Client: The target is a MerR family transcriptional regulator from Actinocatenispora: MTELLDIAEVARRSGVSASALRFYERKGLLEADARHGLRRAYRPEVLARLARIRAAQTAGFTLRQIAEILADRPADAALRRLLRDQATTIDAQIERLTEIRDGLRHATTCRHQPLSTCPHFLAAGTDAHR

The starting nanobody, numbered sequentially along its chain, is: QVQLVESGGGLVQAGGSLRLSCAASGRTFNIYGYGWFRQAPGKEREFVAVVDSGQDFIDYAHSVKGRFTISRDNAKNTVYLQMNSLKPEDTAVYYCAVTLIGQLLMQFDYWGQGTQVTVSS

This is the structural model for those sequences.
């Protein structure tokens, strides 16, 4: 016996609004169970798929890239390249955050008066705040 | 911790055009997507348009498709709604909203205060 979930049940269990579920289905990121006829119903696996979409968004992938990540394809070479490229992007972000952290640490020992005149004081502060 | 300010609303004759803007401020580095919604008096708030970070996933409500265009300028943290061929039925308060990284698109975390659009016959 296959348990099917209606859209309201999926929304309740996943915390995803019904409109978001319909949007993702319309864009091909989710599939309703076609066998259920007129009622929009989902297999329970949709909950795991939504979790994977959310995780990929946290990793910074676009929805186009997420569609590629979740495609039902046996060959993985393009997927591995996509993941590797994103990891490289994240490396660059880590470098930028490391510079910011180091600047903050330097500012805690800086003797500028006032402290806000330190070149390392919230490196984005004077330029980013303007 | 994102603040959204809509602008560009007003009174316009049927058949006319308006361009709405929504500027995001605060912690905008984690905005994933923008949406536009509207609410007419006595009706529930309804979806109008959405755009994701890659600008490849754009969607519209059926009632506005072909007449409205959503676009975003990531450098300015601003989203636009170009509204052409306006009809009296488009009269509503228009809200912009954002989805943050880590949330599914169409799950909006912050909302603007809205801007009134009135289309006269």
């Amino acid at each position: 016996m296959t348990e099917l979930l209606d859209i309201a049940e999926v929304a309740r269990r996943s915390g995803v609004s019904a409109s978001a579920l319909r949007f993702y289905e319309r864009k091909g990121l989710l599939e309703a169970d076609a066998r259920h006829g007129l009622r929009r119903a989902y297999r329970p696996e949709v909950l795991a798929r939504l979790a994977r979409i959310r995780a990929a968004q946290t990793a910074g992938f676009t929805l186009r890239q997420i569609a590629e990540i979740l495609a039902d394809r046996p060959a993985d070479a393009a997927l591995r390249r996509l993941l590797r490229d994103q990891a490289t992007t994240i490396d660059a972000q880590i470098e930028r955050l490391t510079e910011i952290r180091d600047g903050l640490r330097h500012a805690t020992t800086c003797r500028h008066q006032p402290l806000s005149t330190c070149p390392h004081f919230l490196a984005a502060g004077t330029d980013a705040h303007r | 911790q994102v603040q959204l300010v809509e602008s560009g609303g007003g009174l316009v004759q049927a058949g006319g055009s308006l361009r709405l803007s929504c500027a995001a401020s605060g912690r905008t580095f984690n905005i994933y997507g923008y949406g536009w919604f509207r609410q007419a008096p006595g009706k529930e708030r309804e979806f109008v348009a959405v755009v994701d970070s890659g600008q490849d996933f754009i969607d519209y409500a059926h009632s506005v498709k072909g007449r409205f265009t959503i676009s975003r300028d990531n450098a300015k943290n601003t989203v636009y709604l170009q509204m052409n061929s306006l009809k009296p039925e488009d009269t509503a308060v228009y809200y912009c909203a954002v989805t943050l990284i880590g949330q599914l698109l169409m799950q909006f975390d912050y909302w603007g205060q809205g801007t009134q659009v009135t289309v006269s016959s």

Consultant: Everything said here about binding, structures and outcomes alike, comes from computational prediction rather than measurement.

Client: What does I101L+L104F do to the nanobody?

Consultant: It is predicted to be strongly deleterious. Both positions are in CDR3. In the starting design, our baseline, Ile101 rests against target Thr58, while Leu104 sits among target Val16, Tyr24, Ile53 and Arg54. The mutant cannot be placed reliably, so neither the shifted branch at 101 nor the larger ring at 104 can be singled out.

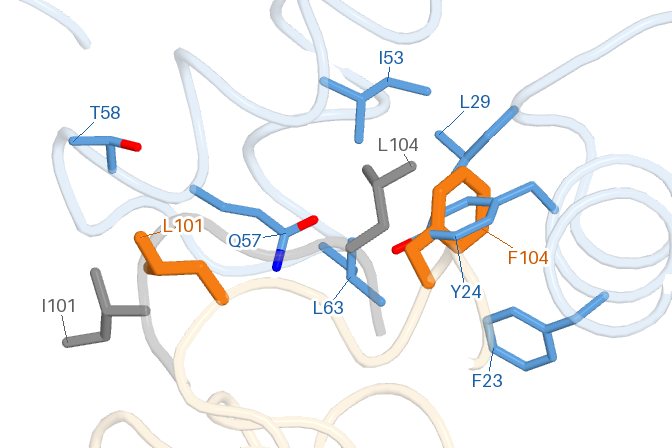
I101L+L104F laid onto the baseline pose, with old side chains gray, new ones orange and target residues, including Tyr24, Ile53 and Thr58, blue. Each close-up shows one of several predicted models, with close polar atoms joined by dashes; the discussion ignores those that don't recur across predictions.

Client: What about D59E+L104F?

Consultant: This pair is predicted to destabilize the complex severely. In the baseline, Asp59 of CDR2 touches target Phe23 and forms salt bridges with target Arg26 and Lys27. Glutamate keeps the charge but reaches farther. Without a dependable pose, the contacts cannot say which mutation is responsible.

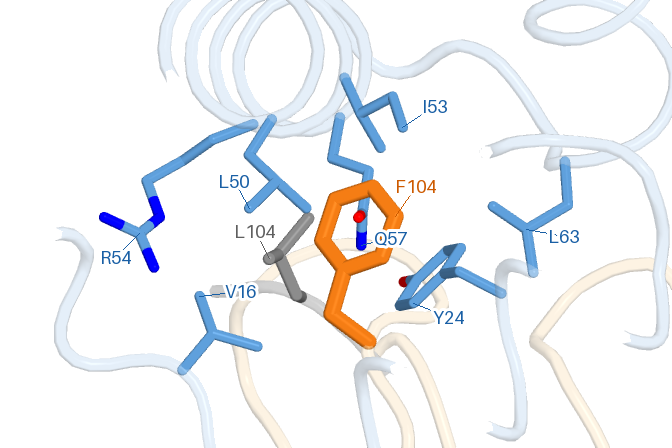
L104F laid onto the baseline pose, among target Val16, Tyr24, Leu50, Ile53 and Arg54.

Client: And Y32N alone?

Consultant: The prediction is strongly deleterious, with no trustworthy placement. Tyr32 in CDR1 lies against target Gln57 and hydrogen bonds to the backbone of target Phe61 and Leu63. Asparagine is probably too short to do the same, and this baseline seems to depend on that reach.

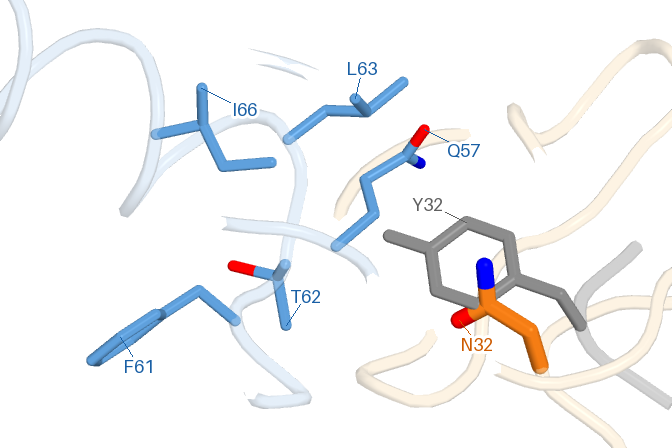
Y32N beside target Gln57, Phe61 and Leu63.

Client: How does Q103G fare?

Consultant: It is predicted to destabilize the complex greatly. Gln103 in CDR3 hydrogen bonds to target Gln57 through its own backbone, which glycine could also do, so that contact does not explain why the pose becomes uncertain. Added loop flexibility may be costly in this baseline.

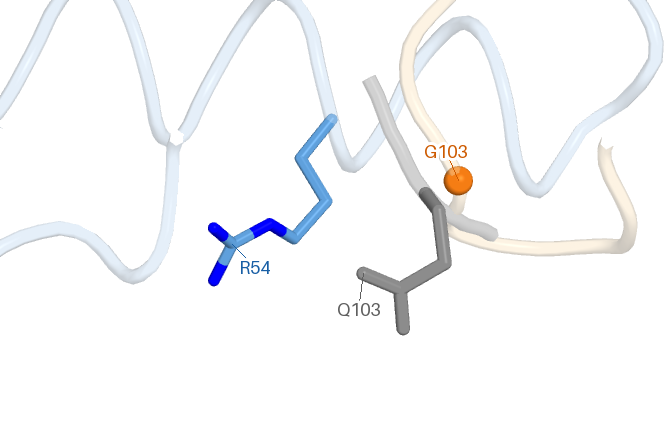
Q103G near target Arg54.

Client: What happens with Y32N+I101L?

Consultant: This mutant is predicted to be heavily deleterious too. It removes the tyrosine that reaches the target backbone and reshapes the side chain beside target Thr58, and no clear binding mode emerges. Y32N alone does similar damage, so we learn little about Leu101.

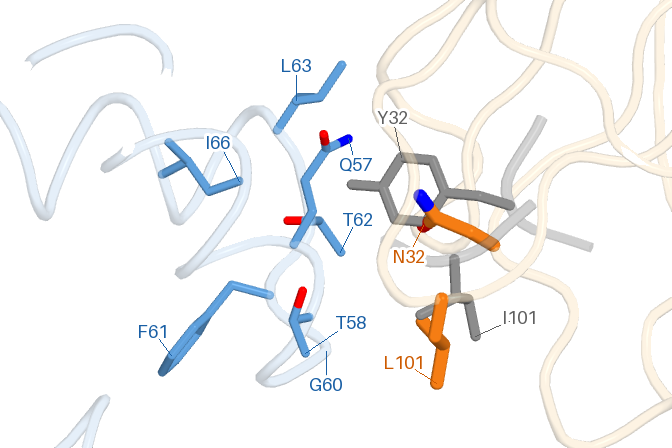
Y32N+I101L with target Gln57, Thr58, Phe61 and Leu63.

Client: What does D56Q do?

Consultant: A large destabilization is predicted. Asp56 in CDR2 lies against target Arg64 and forms a salt bridge with it. Glutamine is polar but uncharged, so losing that pairing is the likely cause, although the mutant's own contacts are unresolved.

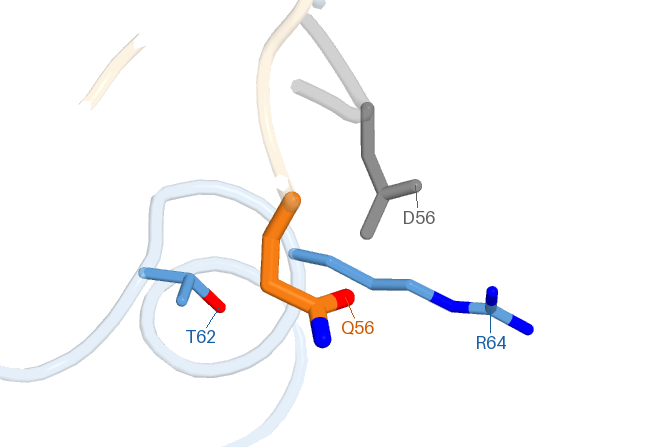
D56Q near target Thr62 and Arg64.

Client: And G54A+I101L?

Consultant: The pair is predicted to be strongly deleterious, leaving no credible pose. Gly54 in CDR2 only grazes target Thr62. A methyl group there could crowd the target or strain the loop, but the change at 101, beside target Thr58, could equally be responsible.

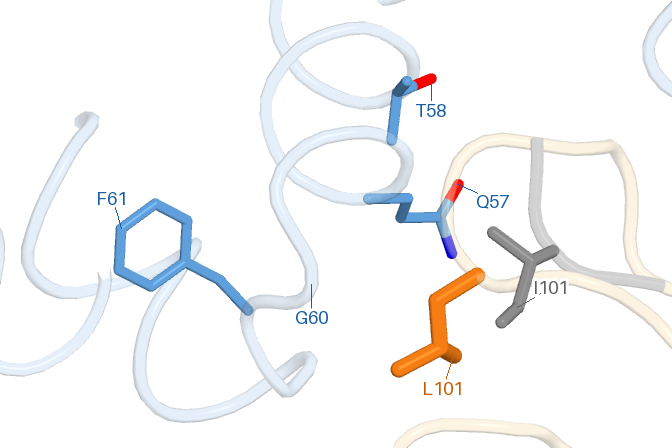
I101L near target Gln57, Thr58 and Gly60.

Client: What about L105I?

Consultant: It is predicted to be neutral, so the baseline stays. Leu105 in CDR3 contacts target Phe23 and Leu63, and its backbone hydrogen bonds to target Tyr24. Isoleucine keeps all this and adds packing against Tyr24. Losses elsewhere may offset that gain: binder Asp59 gives up its salt bridge to target Lys27, and binder Gln107 its contact with target Val16.

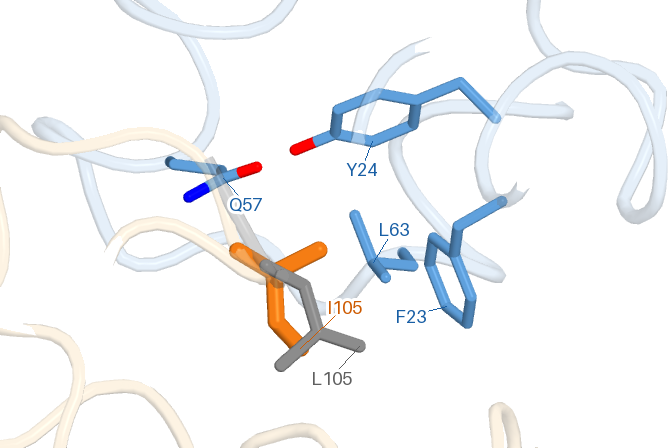
L105I among target Phe23, Tyr24 and Leu63.

Client: How does Y32N+Q103G come out?

Consultant: Like each mutation alone, it is predicted to destabilize the complex severely. The baseline meets target Gln57 through both the Tyr32 ring and the Gln103 backbone. The mutant has no reliable placement, and nothing suggests that either change compensates for the other.

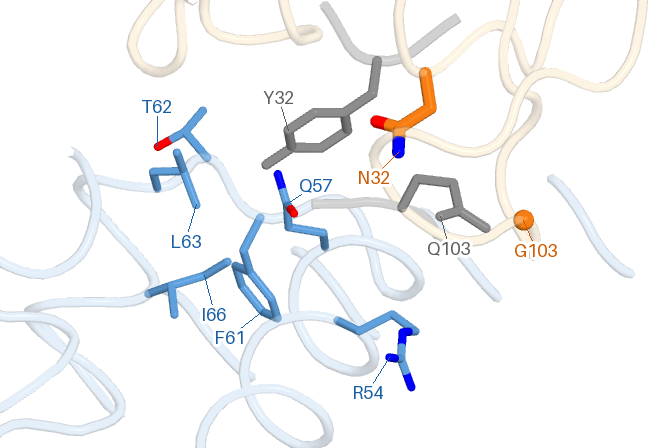
Y32N+Q103G with target Arg54, Gln57, Phe61 and Leu63.

Client: And I101V+L104F?

Consultant: This is predicted to be beneficial, and it becomes the baseline. Phe104 keeps the leucine's target neighbors, Val16, Tyr24, Ile53 and Arg54, and also reaches Leu50, suggesting that the ring fills this largely hydrophobic pocket better. The smaller Val101 only brushes target Gln57 and Thr58.

Elsewhere, binder Gly102 gains a backbone hydrogen bond to target Arg54, and binder Tyr32 and Phe57 gain packing against target Leu63 and Phe23, respectively. Binder Asp59 lets go of target Lys27, and binder Leu105 of target Leu63. This mutant differs from I101L+L104F only at 101, so valine suits this setting better than leucine, perhaps by giving the loop room to settle.

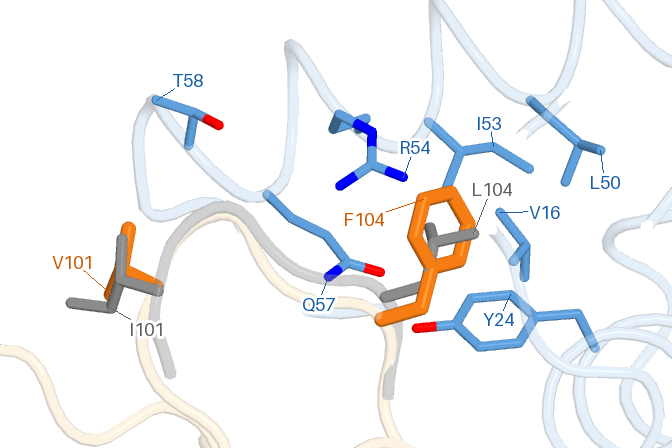
I101V+L104F with target Val16, Tyr24, Leu50, Arg54 and Thr58.

Client: What does L105I do on this baseline?

Consultant: Here it is predicted to stabilize the complex, and it is carried forward. Ile105 keeps the packing against target Phe23 and Tyr24 and the backbone hydrogen bond to Tyr24, and regains target Leu63, though binder Gln107 loses target Ala20. The starting leucine already reaches Leu63, which may be why the same mutation is neutral there.

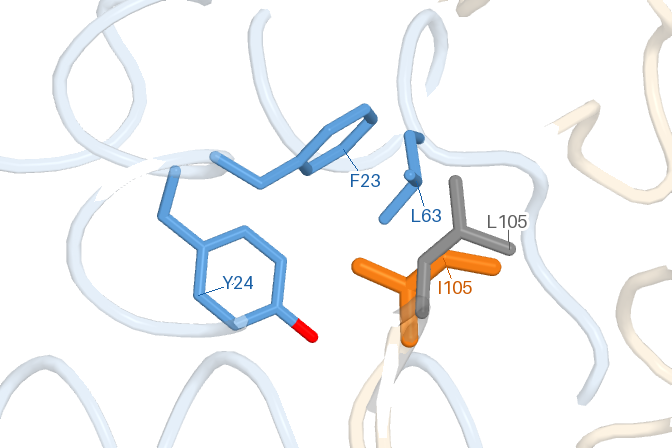
L105I beside target Phe23, Tyr24 and Leu63.

Client: What about Y32N+V101L?

Consultant: The pair is predicted to be beneficial, and both mutations join the baseline. Tyr32 lies against target Gln57, Phe61 and Leu63 and bonds to the Phe61 backbone, whereas Asn32 just skims Gln57. Position 101 goes from resting on target Thr58 to light contact with target Gln57, Thr58 and Gly60. Binder Gln107 regains target Ala20, but binder Asp52 loses its hydrogen bond to target Leu63, and binder Ile105 its packing there.

These contacts, mostly losses, do not explain the gain. Asn32 with Leu101 is strongly deleterious in the starting design, so their effect appears to depend on having Phe104, Ile105 or both.

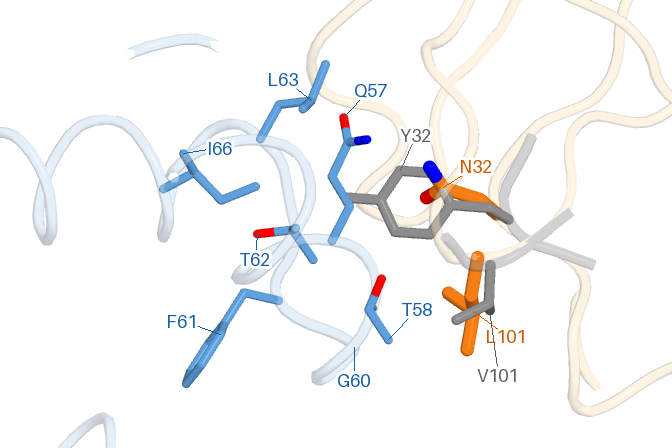
Y32N+V101L near target Gln57, Thr58, Gly60 and Phe61.

Client: How does S53D+D59N fare?

Consultant: It is predicted to be severely deleterious, with no dependable pose. In CDR2, Ser53 lightly touches target Thr62, while Asp59 meets target Phe23 and pairs with target Arg26. Asparagine cannot keep that salt bridge, and Asp53 adds a charge near the binder's own Asp52 and Asp56. Either could be costly.

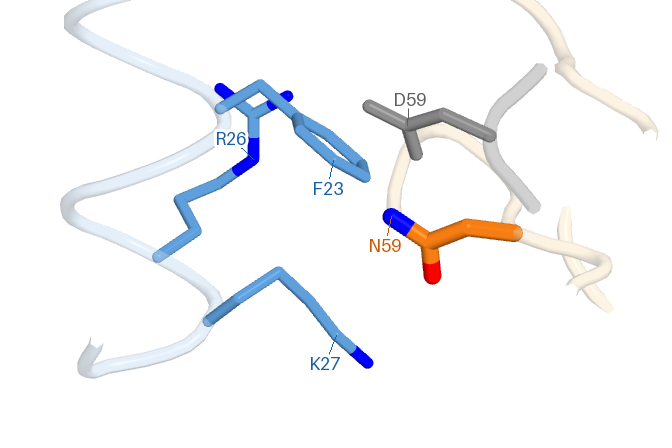
D59N beside target Phe23, Arg26 and Lys27.

Client: And G54I?

Consultant: The complex is predicted to be greatly destabilized. Binder Gly54 has only a glancing contact with target Thr62, and the mutant cannot be placed with confidence. The loop may need glycine's small size or backbone freedom, which would also fit the result for G54A+I101L.

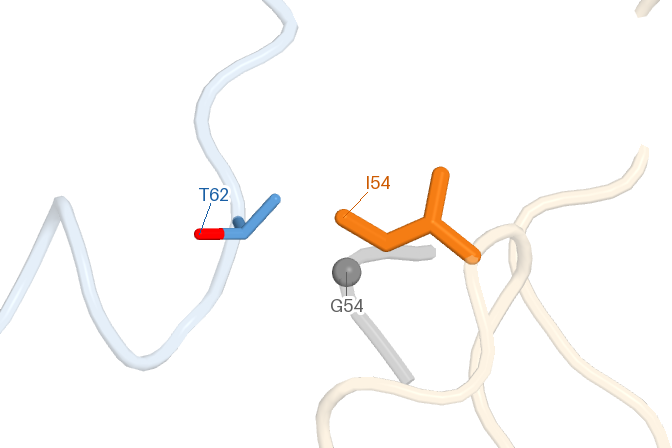
G54I next to target Thr62.

Client: What does D52R+F104L do?

Consultant: A strongly deleterious effect is predicted. Asp52 in CDR2 sits against target Leu63, and arginine would bring bulk and positive charge to a loop facing target Arg64. Leucine at 104 probably gives up the reach to target Leu50. The pose is uncertain, and the two effects cannot be separated.

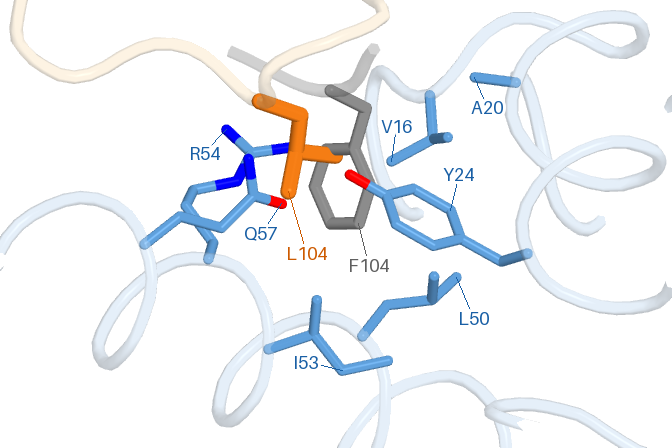
F104L among target Val16, Tyr24, Leu50, Ile53 and Arg54.

Client: What about D59E+Q103G?

Consultant: It is predicted to be neutral, so the baseline is unchanged. Glu59 keeps target Phe23 and Arg26 and adds packing and a salt bridge with target Lys27. Gly103 preserves the backbone hydrogen bond to target Gln57. Binder Asn32 gains a hydrogen bond to that same glutamine, while binder Gln107 loses target Ala20. Q103G is very damaging in the starting design, so its cost seems to depend on the surrounding sequence.

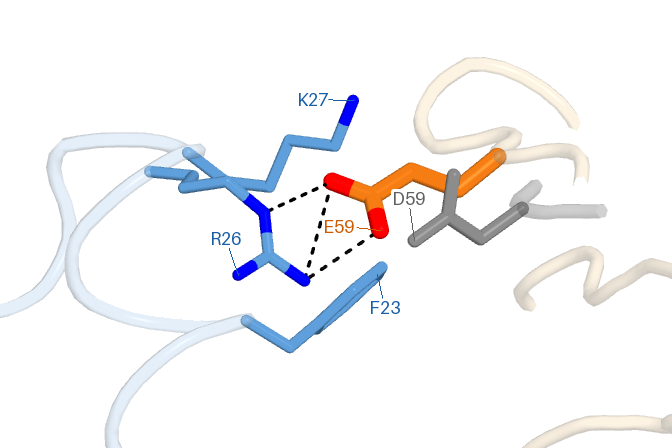
D59E beside target Phe23, Arg26 and Lys27.

Client: Which design is best overall?

Consultant: The one carrying Y32N+I101L+L104F+L105I. It is predicted to form a far more favorable complex than the start, with moderate confidence in the interface. Its sequence is: QVQLVESGGGLVQAGGSLRLSCAASGRTFNINGYGWFRQAPGKEREFVAVVDSGQDFIDYAHSVKGRFTISRDNAKNTVYLQMNSLKPEDTAVYYCAVTLLGQFIMQFDYWGQGTQVTVSS

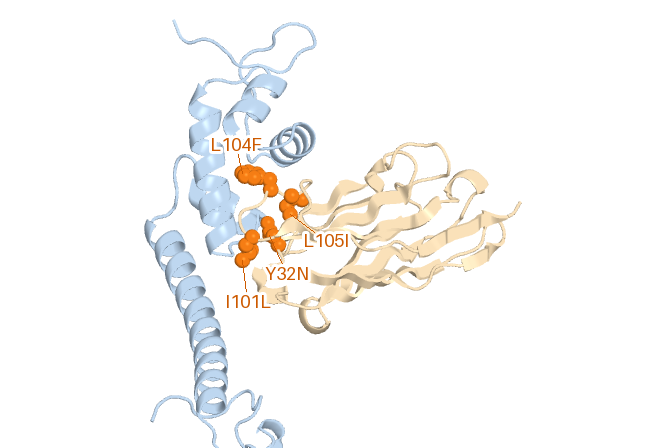
The whole final complex, with the target pale blue, the binder pale orange and the side chains that differ from the start as orange spheres.

Client: So what does this target want from a binder?

Consultant: The predictions favor a hydrophobic CDR3 against the target's helices. Phe104 occupies the pocket formed by target Val16, Tyr24, Leu50, Ile53 and Arg54, Ile105 lies on target Phe23 and Tyr24, and Met106 covers target Ser19, Ala20 and Phe23. The backbones of binder residues 102, 103 and 105 hydrogen bond to target Arg54, Gln57 and Tyr24, respectively, while the polar Gln107 bonds to the backbone of target Gly15 and Ser17.

In CDR2 they favor acidic side chains facing basic ones: Asp56 for target Arg64, and aspartate or possibly glutamate at 59 for target Arg26. Between them, the aromatic Phe57 rests against target Lys27, Leu63 and Arg64.

They argue against neutralizing Asp56 or putting bulk at Gly54 and, less directly, against neutralizing Asp59 or placing arginine at 52 or aspartate at 53. Changes at binder positions 32, 101 and 103 depend on context, so a mutation rejected in one baseline can deserve another look once CDR3 has changed.